The target is a bacterial universal stress protein, from a family widely linked to surviving stress. Its sequence, which may be one domain of the protein, is: MPVPMEIRTILVPVDGGPPSEAAVRYALSLAQEERTTLVFCHVQVPVPGYVLDEPLPTGMNVESPEALAWWSAHVLERAQARAAQLGLNARTCSVRANPVRGILDVARAQGVDLIIMGTHGRHGAARALLGSVTEEVLRRANVPVLILPPAAPPRSSGNVDAEDPGALA

The binder is a 76-residue minibinder. The starting design, which is the first template, is: SLDFKLEADAEYEKKTNKLTVSVQIDDKKPGFPPPQIVHIFDNVSKDIKDGDEITLEVDLGKYGKQTVTAKVKVKQ

A model of the two together, with the target as the first chain:
Amino acid sequence: MPVPMEIRTILVPVDGGPPSEAAVRYALSLAQEERTTLVFCHVQVPVPGYVLDEPLPTGMNVESPEALAWWSAHVLERAQARAAQLGLNARTCSVRANPVRGILDVARAQGVDLIIMGTHGRHGAARALLGSVTEEVLRRANVPVLILPPAAPPRSSGNVDAEDPGALA
Amino acid sequence: SLDFKLEADAEYEKKTNKLTVSVQIDDKKPGFPPPQIVHIFDNVSKDIKDGDEITLEVDLGKYGKQTVTAKVKVKQ
């Protein structure tokens, strides 16, 4: 007996990093112009400046709620613009919560039927490829989760102890 | 036109009465593990047996609806 997985509303959590970029790209490849609605969400958590991959507006305090809100709007606007360029239907949501709670709350509120998430894995360990946020969302979500593995790690960023030239000396 | 292949796995855990279904989307790209769709069904029928087959209909957007079958592996 078939178990249907109808996909009309897709939630894509975004944070501006490589795993969320892969998730956005994959979601854009699945969506159909008049059939699919994309929901990009960003969960606002206080972040150190080193996680921001673009400069803040001049005069904005990096440790402020204003900076966090600006970053949230920025990452969501970029994702929505890409959907718009493809003629796709997209919404954005920005919430303040811990990541798991935020994603699950948005999924319920928006009535999504699929969540797409990238993984933020540690190099050289398959177990670490599925981050704790993704694992908990999968466990607690009432809808399917599409999990995108990371790209193959660069050779120089893997476990280098065996490949270190110093080991030959 | 056939840029992908679907493979499905199903695992039933007796302790929790949960059925975990995963569908791997093998897009034939070398060196990359395939993406997978995972769903956990709660409160499934307790008459599920090791080796039972389930059929999944997966909506792949522009690639249409695809059908894939998985054999259930039962664990304690």

In this design, two binder strands do most of the docking. Strand 3 pairs through its backbone with target residues V145 and I147, at Q36 and V38, while I37 and H39 cover L146, V143 and P144. Strand 4 pairs with the target's V3 and M5 through T55, E57 and D59. The loop before strand 3 brings F32, P33 and P35 to the target's A152, P149, Y26 and L148. Charges matter at one edge: D59 forms a salt bridge with the target's R35 and K65 forms one with E6, although D59 and E57 also sit near E6, which has the same charge as they do.

All structures here are computed, and each binding outcome is read from those models and how well their interfaces score, not from an experiment.

## P35->I

Problem: What is the expected affinity change for the P35->I variant, altered in the loop before strand 3?

Solution: A decrease, by prediction, so the template stays. P35 rests on the target's Y26 and L148. I35 keeps both and adds L146, so the local contacts do not explain the loss. The binder does shift in the model, and the salt bridge between K65 and the target's E6 disappears, which may be part of the cost.

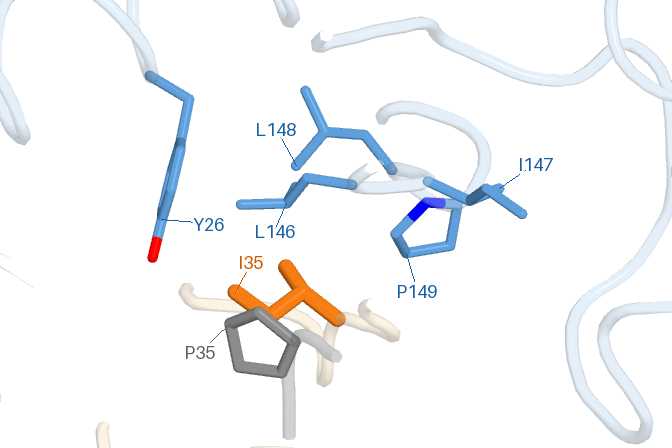
Close-up of P35->I, with the old side chain in gray, the new one in orange and the target's Y26, L146, I147, L148 and P149 in blue. In every panel, a dashed line is a polar contact in that particular model; the text counts only contacts that most of the models share.

## D59->W

Problem: Does D59->W, on strand 4, leave binding unchanged?

Solution: No, predicted binding goes down, and by a large margin. The template is kept. D59 pairs by backbone with the target's M5 and makes a salt bridge with R35. The model finds no reliable placement for the W59 design, so its contacts cannot be read. A likely reason is charge: tryptophan has none to offer the arginine.

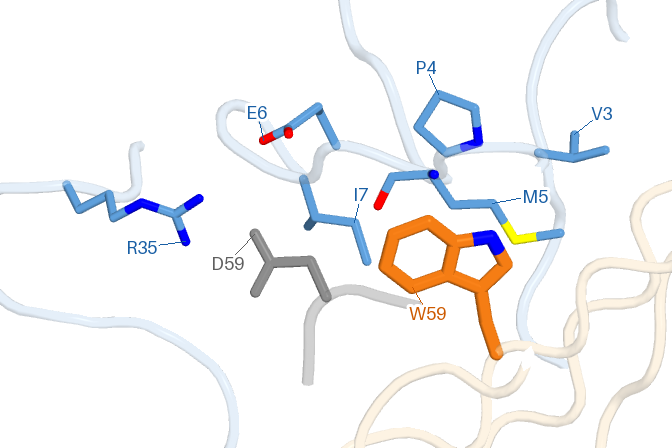
D59->W laid onto the earlier design's pose, near the target's V3, P4, M5, E6, I7 and R35.

## P34->K + V58->R

Problem: Could you be kind and say whether after P34->K + V58->R, one mutation in the loop and one on strand 4, the binder attaches to the target better than before?

Solution: No, it is predicted to attach far less well, and the template does not change. P34 only grazes the target's P149, while V58 lies against M5. With both mutations the model gives no dependable pose. Placing a charged arginine where valine met the apolar M5 is a plausible cause, but the two mutations are not tested apart.

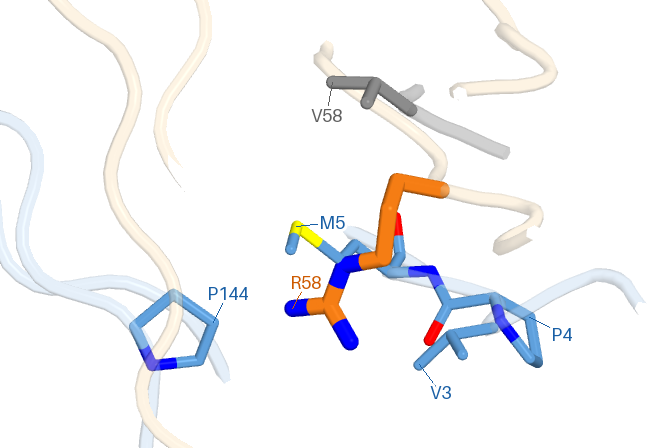
V58->R, from the double variant, laid onto the earlier design's pose, near the target's V3, P4, M5 and P144.

## I37->H

Problem: I only have budget for variants that improve binding. Does I37->H, on strand 3, qualify?

Solution: It doesn't; predicted binding drops sharply and the template stands. I37 sits against the target's L146, an apolar match. The H37 design has no pose the model trusts. Histidine is more polar than isoleucine, which probably suits a leucine neighbor less.

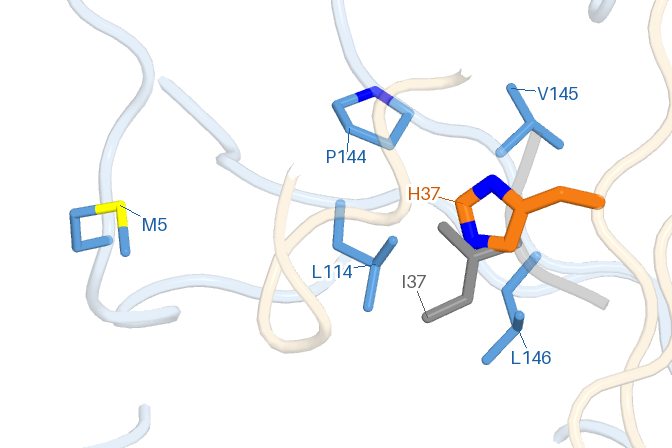
Close-up of I37->H near the target's M5, L114, P144, V145 and L146.

## H39->N

Problem: What is the expected affinity change for the H39->N variant, two residues further along strand 3?

Solution: A large decrease, as modelled, so the mutation is dropped. H39 covers the target's V143 and P144. No convincing pose emerges with N39. Asparagine lacks histidine's aromatic ring, and losing that flat surface may be what hurts.

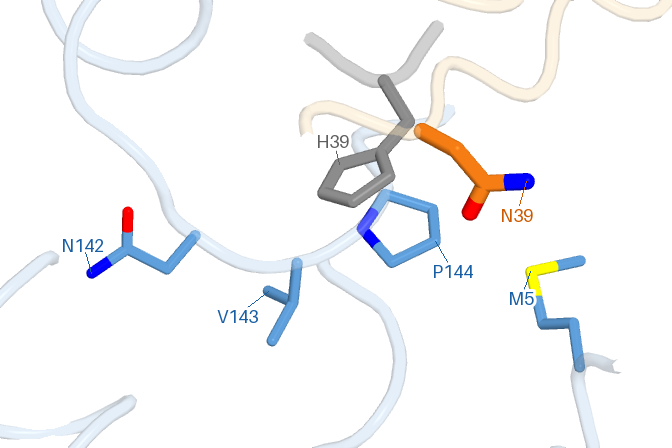
Close-up of H39->N near the target's M5, N142, V143 and P144.

## F41->Y

Problem: Does F41->Y, near the end of strand 3, leave binding unchanged?

Solution: No, predicted binding goes up, and the Y41 design becomes the template. Both F41 and Y41 lie against the target's V3, so the direct contact is the same. The visible gain is in the loop, where P33 now also meets A151 and P150. Tyrosine keeps the aromatic ring, but the contacts do not show why its added hydroxyl would help.

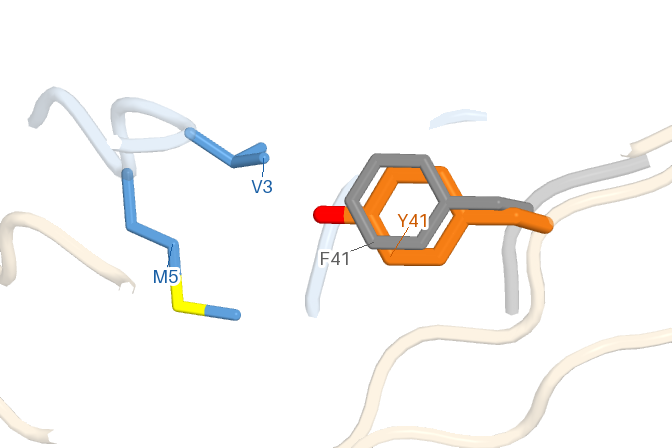
Close-up of F41->Y near the target's V3 and M5.

## H39->E + I54->K

Problem: Could you be kind and say whether after H39->E + I54->K, on strands 3 and 4, the binder attaches to the target better than before?

Solution: No, it is expected to attach much less well, and the Y41 template remains. In that template H39 touches the target's N142, V143 and P144, while I54 makes only marginal contact with V3. The double variant has no credible pose. Glutamate removes the aromatic ring at 39 and adds a charge, a likely problem, though the share due to K54 is unknown.

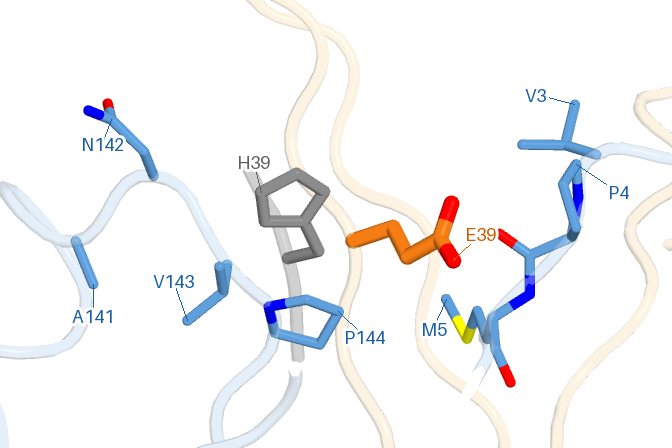
H39->E, from the double variant, laid onto the earlier design's pose, near the target's V3, P4, M5, A141, N142, V143 and P144.

## V38->I

Problem: I only have budget for variants that improve binding. Does V38->I, in the middle of strand 3, qualify?

Solution: It doesn't; predicted binding is flat, and the template is not replaced. V38 touches the target's L138 and I147 and pairs by backbone with V145. I38 does all of this too. The two side chains are both apolar and close in size, which fits the result. The one recorded loss is P33's contact with P150.

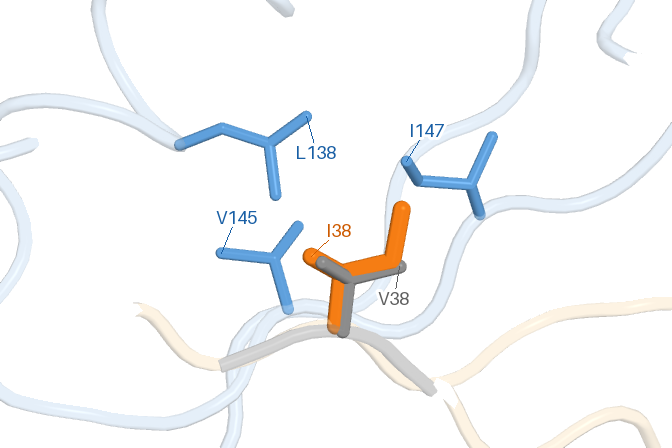
Close-up of V38->I near the target's L138, V145 and I147.

## V21->W

Problem: What is the expected affinity change for the V21->W variant, on strand 2?

Solution: A large decrease in the computed ranking, so the template holds. V21 has only slight contact with the target's M5, and W21 has only slight contact with M5 and P144. Elsewhere I37 and V58 gain M5 and F32 gains A151, but P33 loses P150 and A151, and P35 loses L146. Tryptophan's bulk may disturb the fit, although the mixed contacts do not settle it.

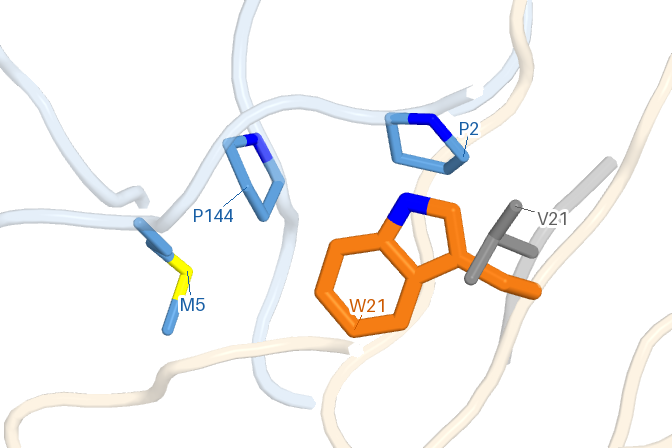
Close-up of V21->W near the target's P2, M5 and P144.

## Q36->L

Problem: Does Q36->L, at the start of strand 3, leave binding unchanged?

Solution: No, predicted binding goes down, and the template stays. The backbone pairing with the target's I147 survives, as it can with either side chain. The losses lie elsewhere: P33 leaves P150, P35 leaves L148 and D59 leaves E6, while K29 gains Y26. Why a leucine here would bring that about is not clear from the contacts.

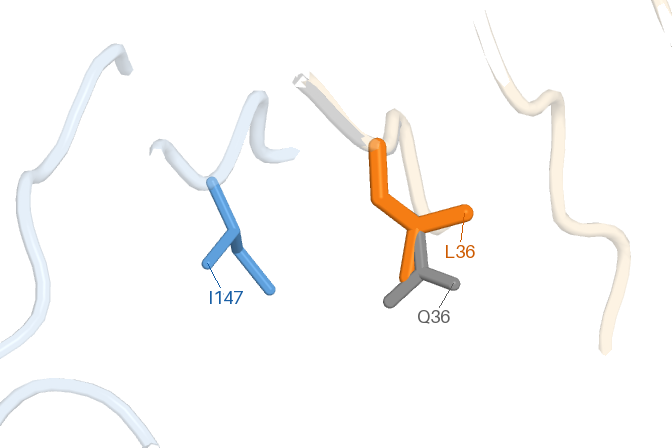
Close-up of Q36->L near the target's I147.

## F32->T + H39->L

Problem: Could you be kind and say whether after F32->T + H39->L, in the loop and on strand 3, the binder attaches to the target better than before?

Solution: No, the prediction is for much weaker attachment, and the template is unchanged. F32 lies on the target's R25 and Y26, and H39 on N142, V143 and P144. The model cannot place the variant with any certainty. Both mutations remove an aromatic ring, a reasonable suspect, but the pair cannot be split into separate effects.

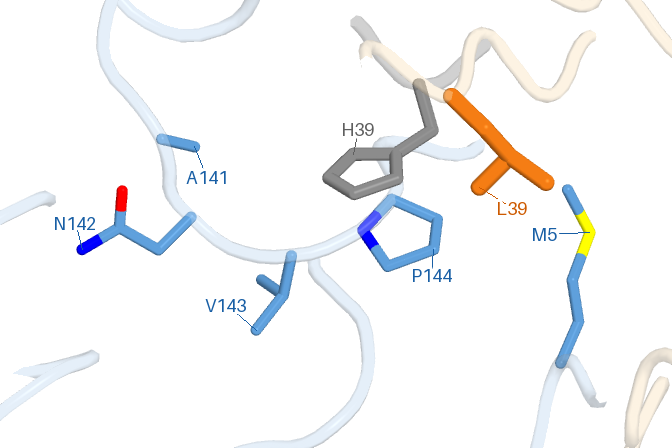
H39->L, from the double variant, laid onto the earlier design's pose, near the target's M5, A141, N142, V143 and P144.

## K62->P

Problem: I only have budget for variants that improve binding. Does K62->P, in the loop between strands 4 and 5, qualify?

Solution: It doesn't; predicted binding goes down and the template is kept. K62's side chain hydrogen-bonds to the backbone of the target's S29, its backbone pairs with L30, and it also covers S29 and Q32. P62 touches only I7, and the binder shifts. K29 picks up Y26, L30 and a salt bridge with E33, yet this does not make up the difference. Proline has no charged, hydrogen-bonding side chain, which probably accounts for part of the loss.

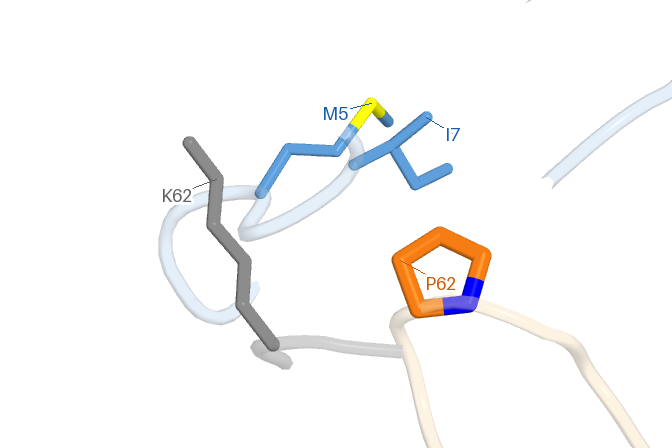
K62->P, with the old binder laid onto the new pose, near the target's M5 and I7.

## D27->M + V38->W

Problem: What is the expected affinity change for the D27->M + V38->W variant, altered on strands 2 and 3?

Solution: A large decrease, according to the model, so the template stays. D27 hydrogen-bonds to the target's Y26, and M27 has no lasting contact. W38 keeps V38's contacts with L138 and I147 and its backbone pairing with V145. Farther off, D59 loses its pairing with M5 and its contact with E6, and H39 loses N142. Methionine's side chain cannot replace aspartate's charge, and tryptophan is much bulkier than valine; either could be at fault.

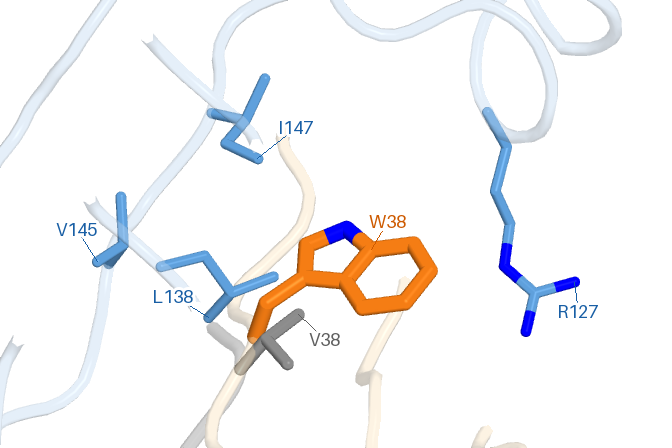
Close-up of V38->W, from the double variant, near the target's R127, L138, V145 and I147.

## H39->N, on the Y41 template

Problem: Does H39->N leave binding unchanged now that residue 41 is tyrosine?

Solution: No, predicted binding again goes down by a large margin, and the template stands. H39 now covers the target's N142 as well as V143 and P144, and the N39 design still has no pose to rely on. The same inference holds: asparagine does not supply the aromatic surface that histidine does.

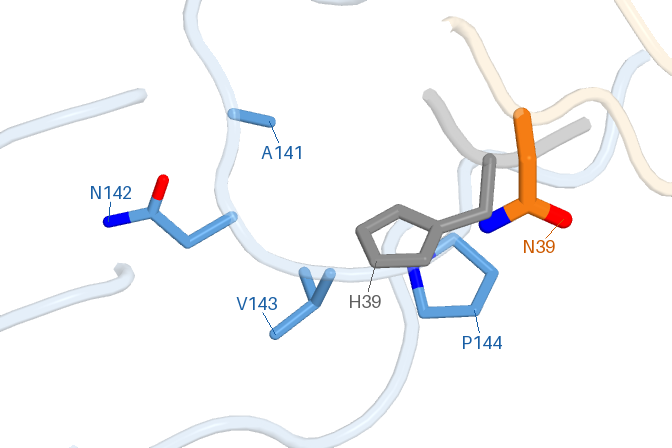
Close-up of H39->N on the Y41 template, near the target's A141, N142, V143 and P144.

## P30->D + P34->S

Problem: Could you be kind and say whether after P30->D + P34->S, both in the loop before strand 3, the binder attaches to the target better than before?

Solution: Yes, it is predicted to attach better, and this design becomes the template. The mutated residues do little directly: D30 just reaches the target's Y26, and S34 grazes P149 as P34 did. Elsewhere F32 gains S29, V58 gains M5 and K62 gains L30, while K62's side chain gives up its hydrogen bond to the S29 backbone. The contacts do not say which mutation helps, or why.

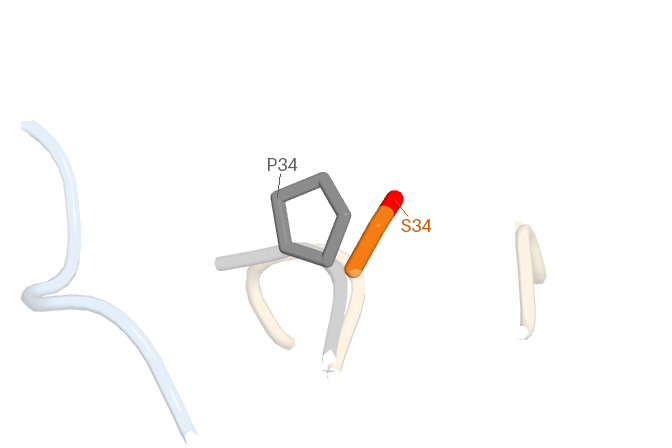
Close-up of P34->S, from the double variant, with no target residue close enough to be drawn.

## D59->E

Problem: I only have budget for variants that improve binding. Does D59->E, on strand 4, qualify?

Solution: It qualifies; predicted binding goes up, and E59 enters the template. D59 pairs with the target's M5 and makes a salt bridge with R35. E59 keeps M5, adds backbone pairing with I7 and moves its salt bridge to R8, despite lying near the like-charged E6. Nearby, L60 gains I7 and L30, and E57 gains P2. Glutamate keeps the negative charge on a longer side chain, which may help it reach R8.

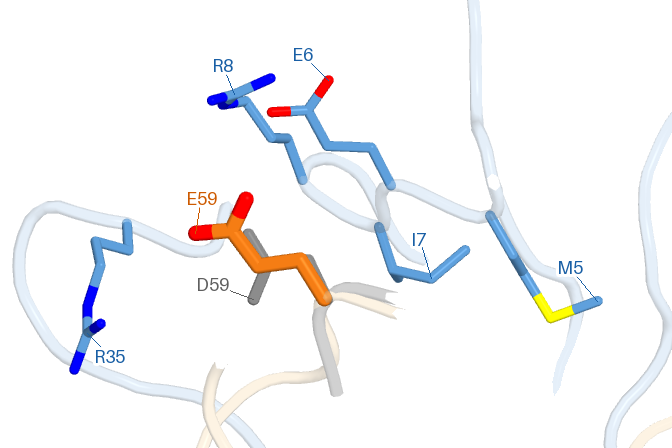
Close-up of D59->E near the target's M5, E6, I7, R8 and R35.

## Y63->K

Problem: What is the expected affinity change for the Y63->K variant, on strand 5?

Solution: A large decrease, by prediction, so the template is not replaced. Y63 rests on the target's L30. K63 still touches L30 and adds Y26, but E59 loses its pairing with I7 and its contact with E6, and E57 loses P2. Swapping an aromatic ring for a charged chain beside a leucine is a likely cause.

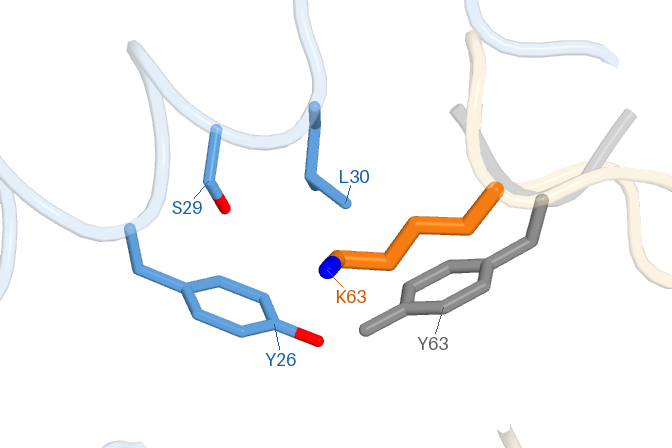
Close-up of Y63->K near the target's Y26, S29 and L30.

## The final design

The best design overall is the last template, which carries P30->D, P34->S, F41->Y and D59->E. It is predicted to bind far better than the starting design, with a confidently modelled interface. Its sequence is: SLDFKLEADAEYEKKTNKLTVSVQIDDKKDGFPSPQIVHIYDNVSKDIKDGDEITLEVELGKYGKQTVTAKVKVKQ

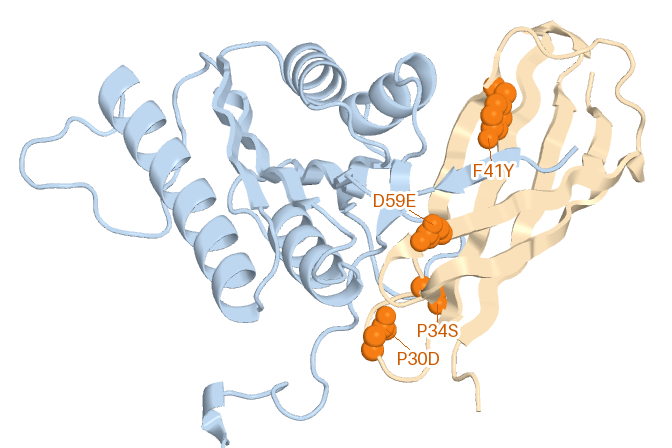
The whole final complex, with the target in pale blue, the binder in pale orange and the side chains that differ from the start as orange spheres.

## What this target wants from a binder

The predictions favor a binder that pairs one strand with the target's V145 and I147 and another with V3, M5 and I7. Between those pairings, side chains should match what they face. At 37, an apolar residue suits L146, and histidine is disfavored. At 38, valine and isoleucine do equally well, while tryptophan appears only in a losing pair. At 39, histidine is favored over asparagine on two templates; glutamate and leucine also fail there, though each came with a second mutation. At 41, tyrosine is preferred to phenylalanine.

Position 59 wants a negative charge near the target's R8 and R35, with glutamate ahead of aspartate and tryptophan strongly disfavored. Position 63 wants its aromatic ring against L30 rather than a lysine, and 62 is better as lysine than proline.

In the loop, P35 is favored over isoleucine, and D30 with S34 helps as a pair. F32 looks useful on R25 and Y26, but its loss was tested only alongside a change at 39. Q36 is preferred to leucine, even though its recorded contact is through the backbone. The things to avoid are bulk at 21 and, more tentatively, a positive charge at 58 facing M5, since that arginine was never tried alone.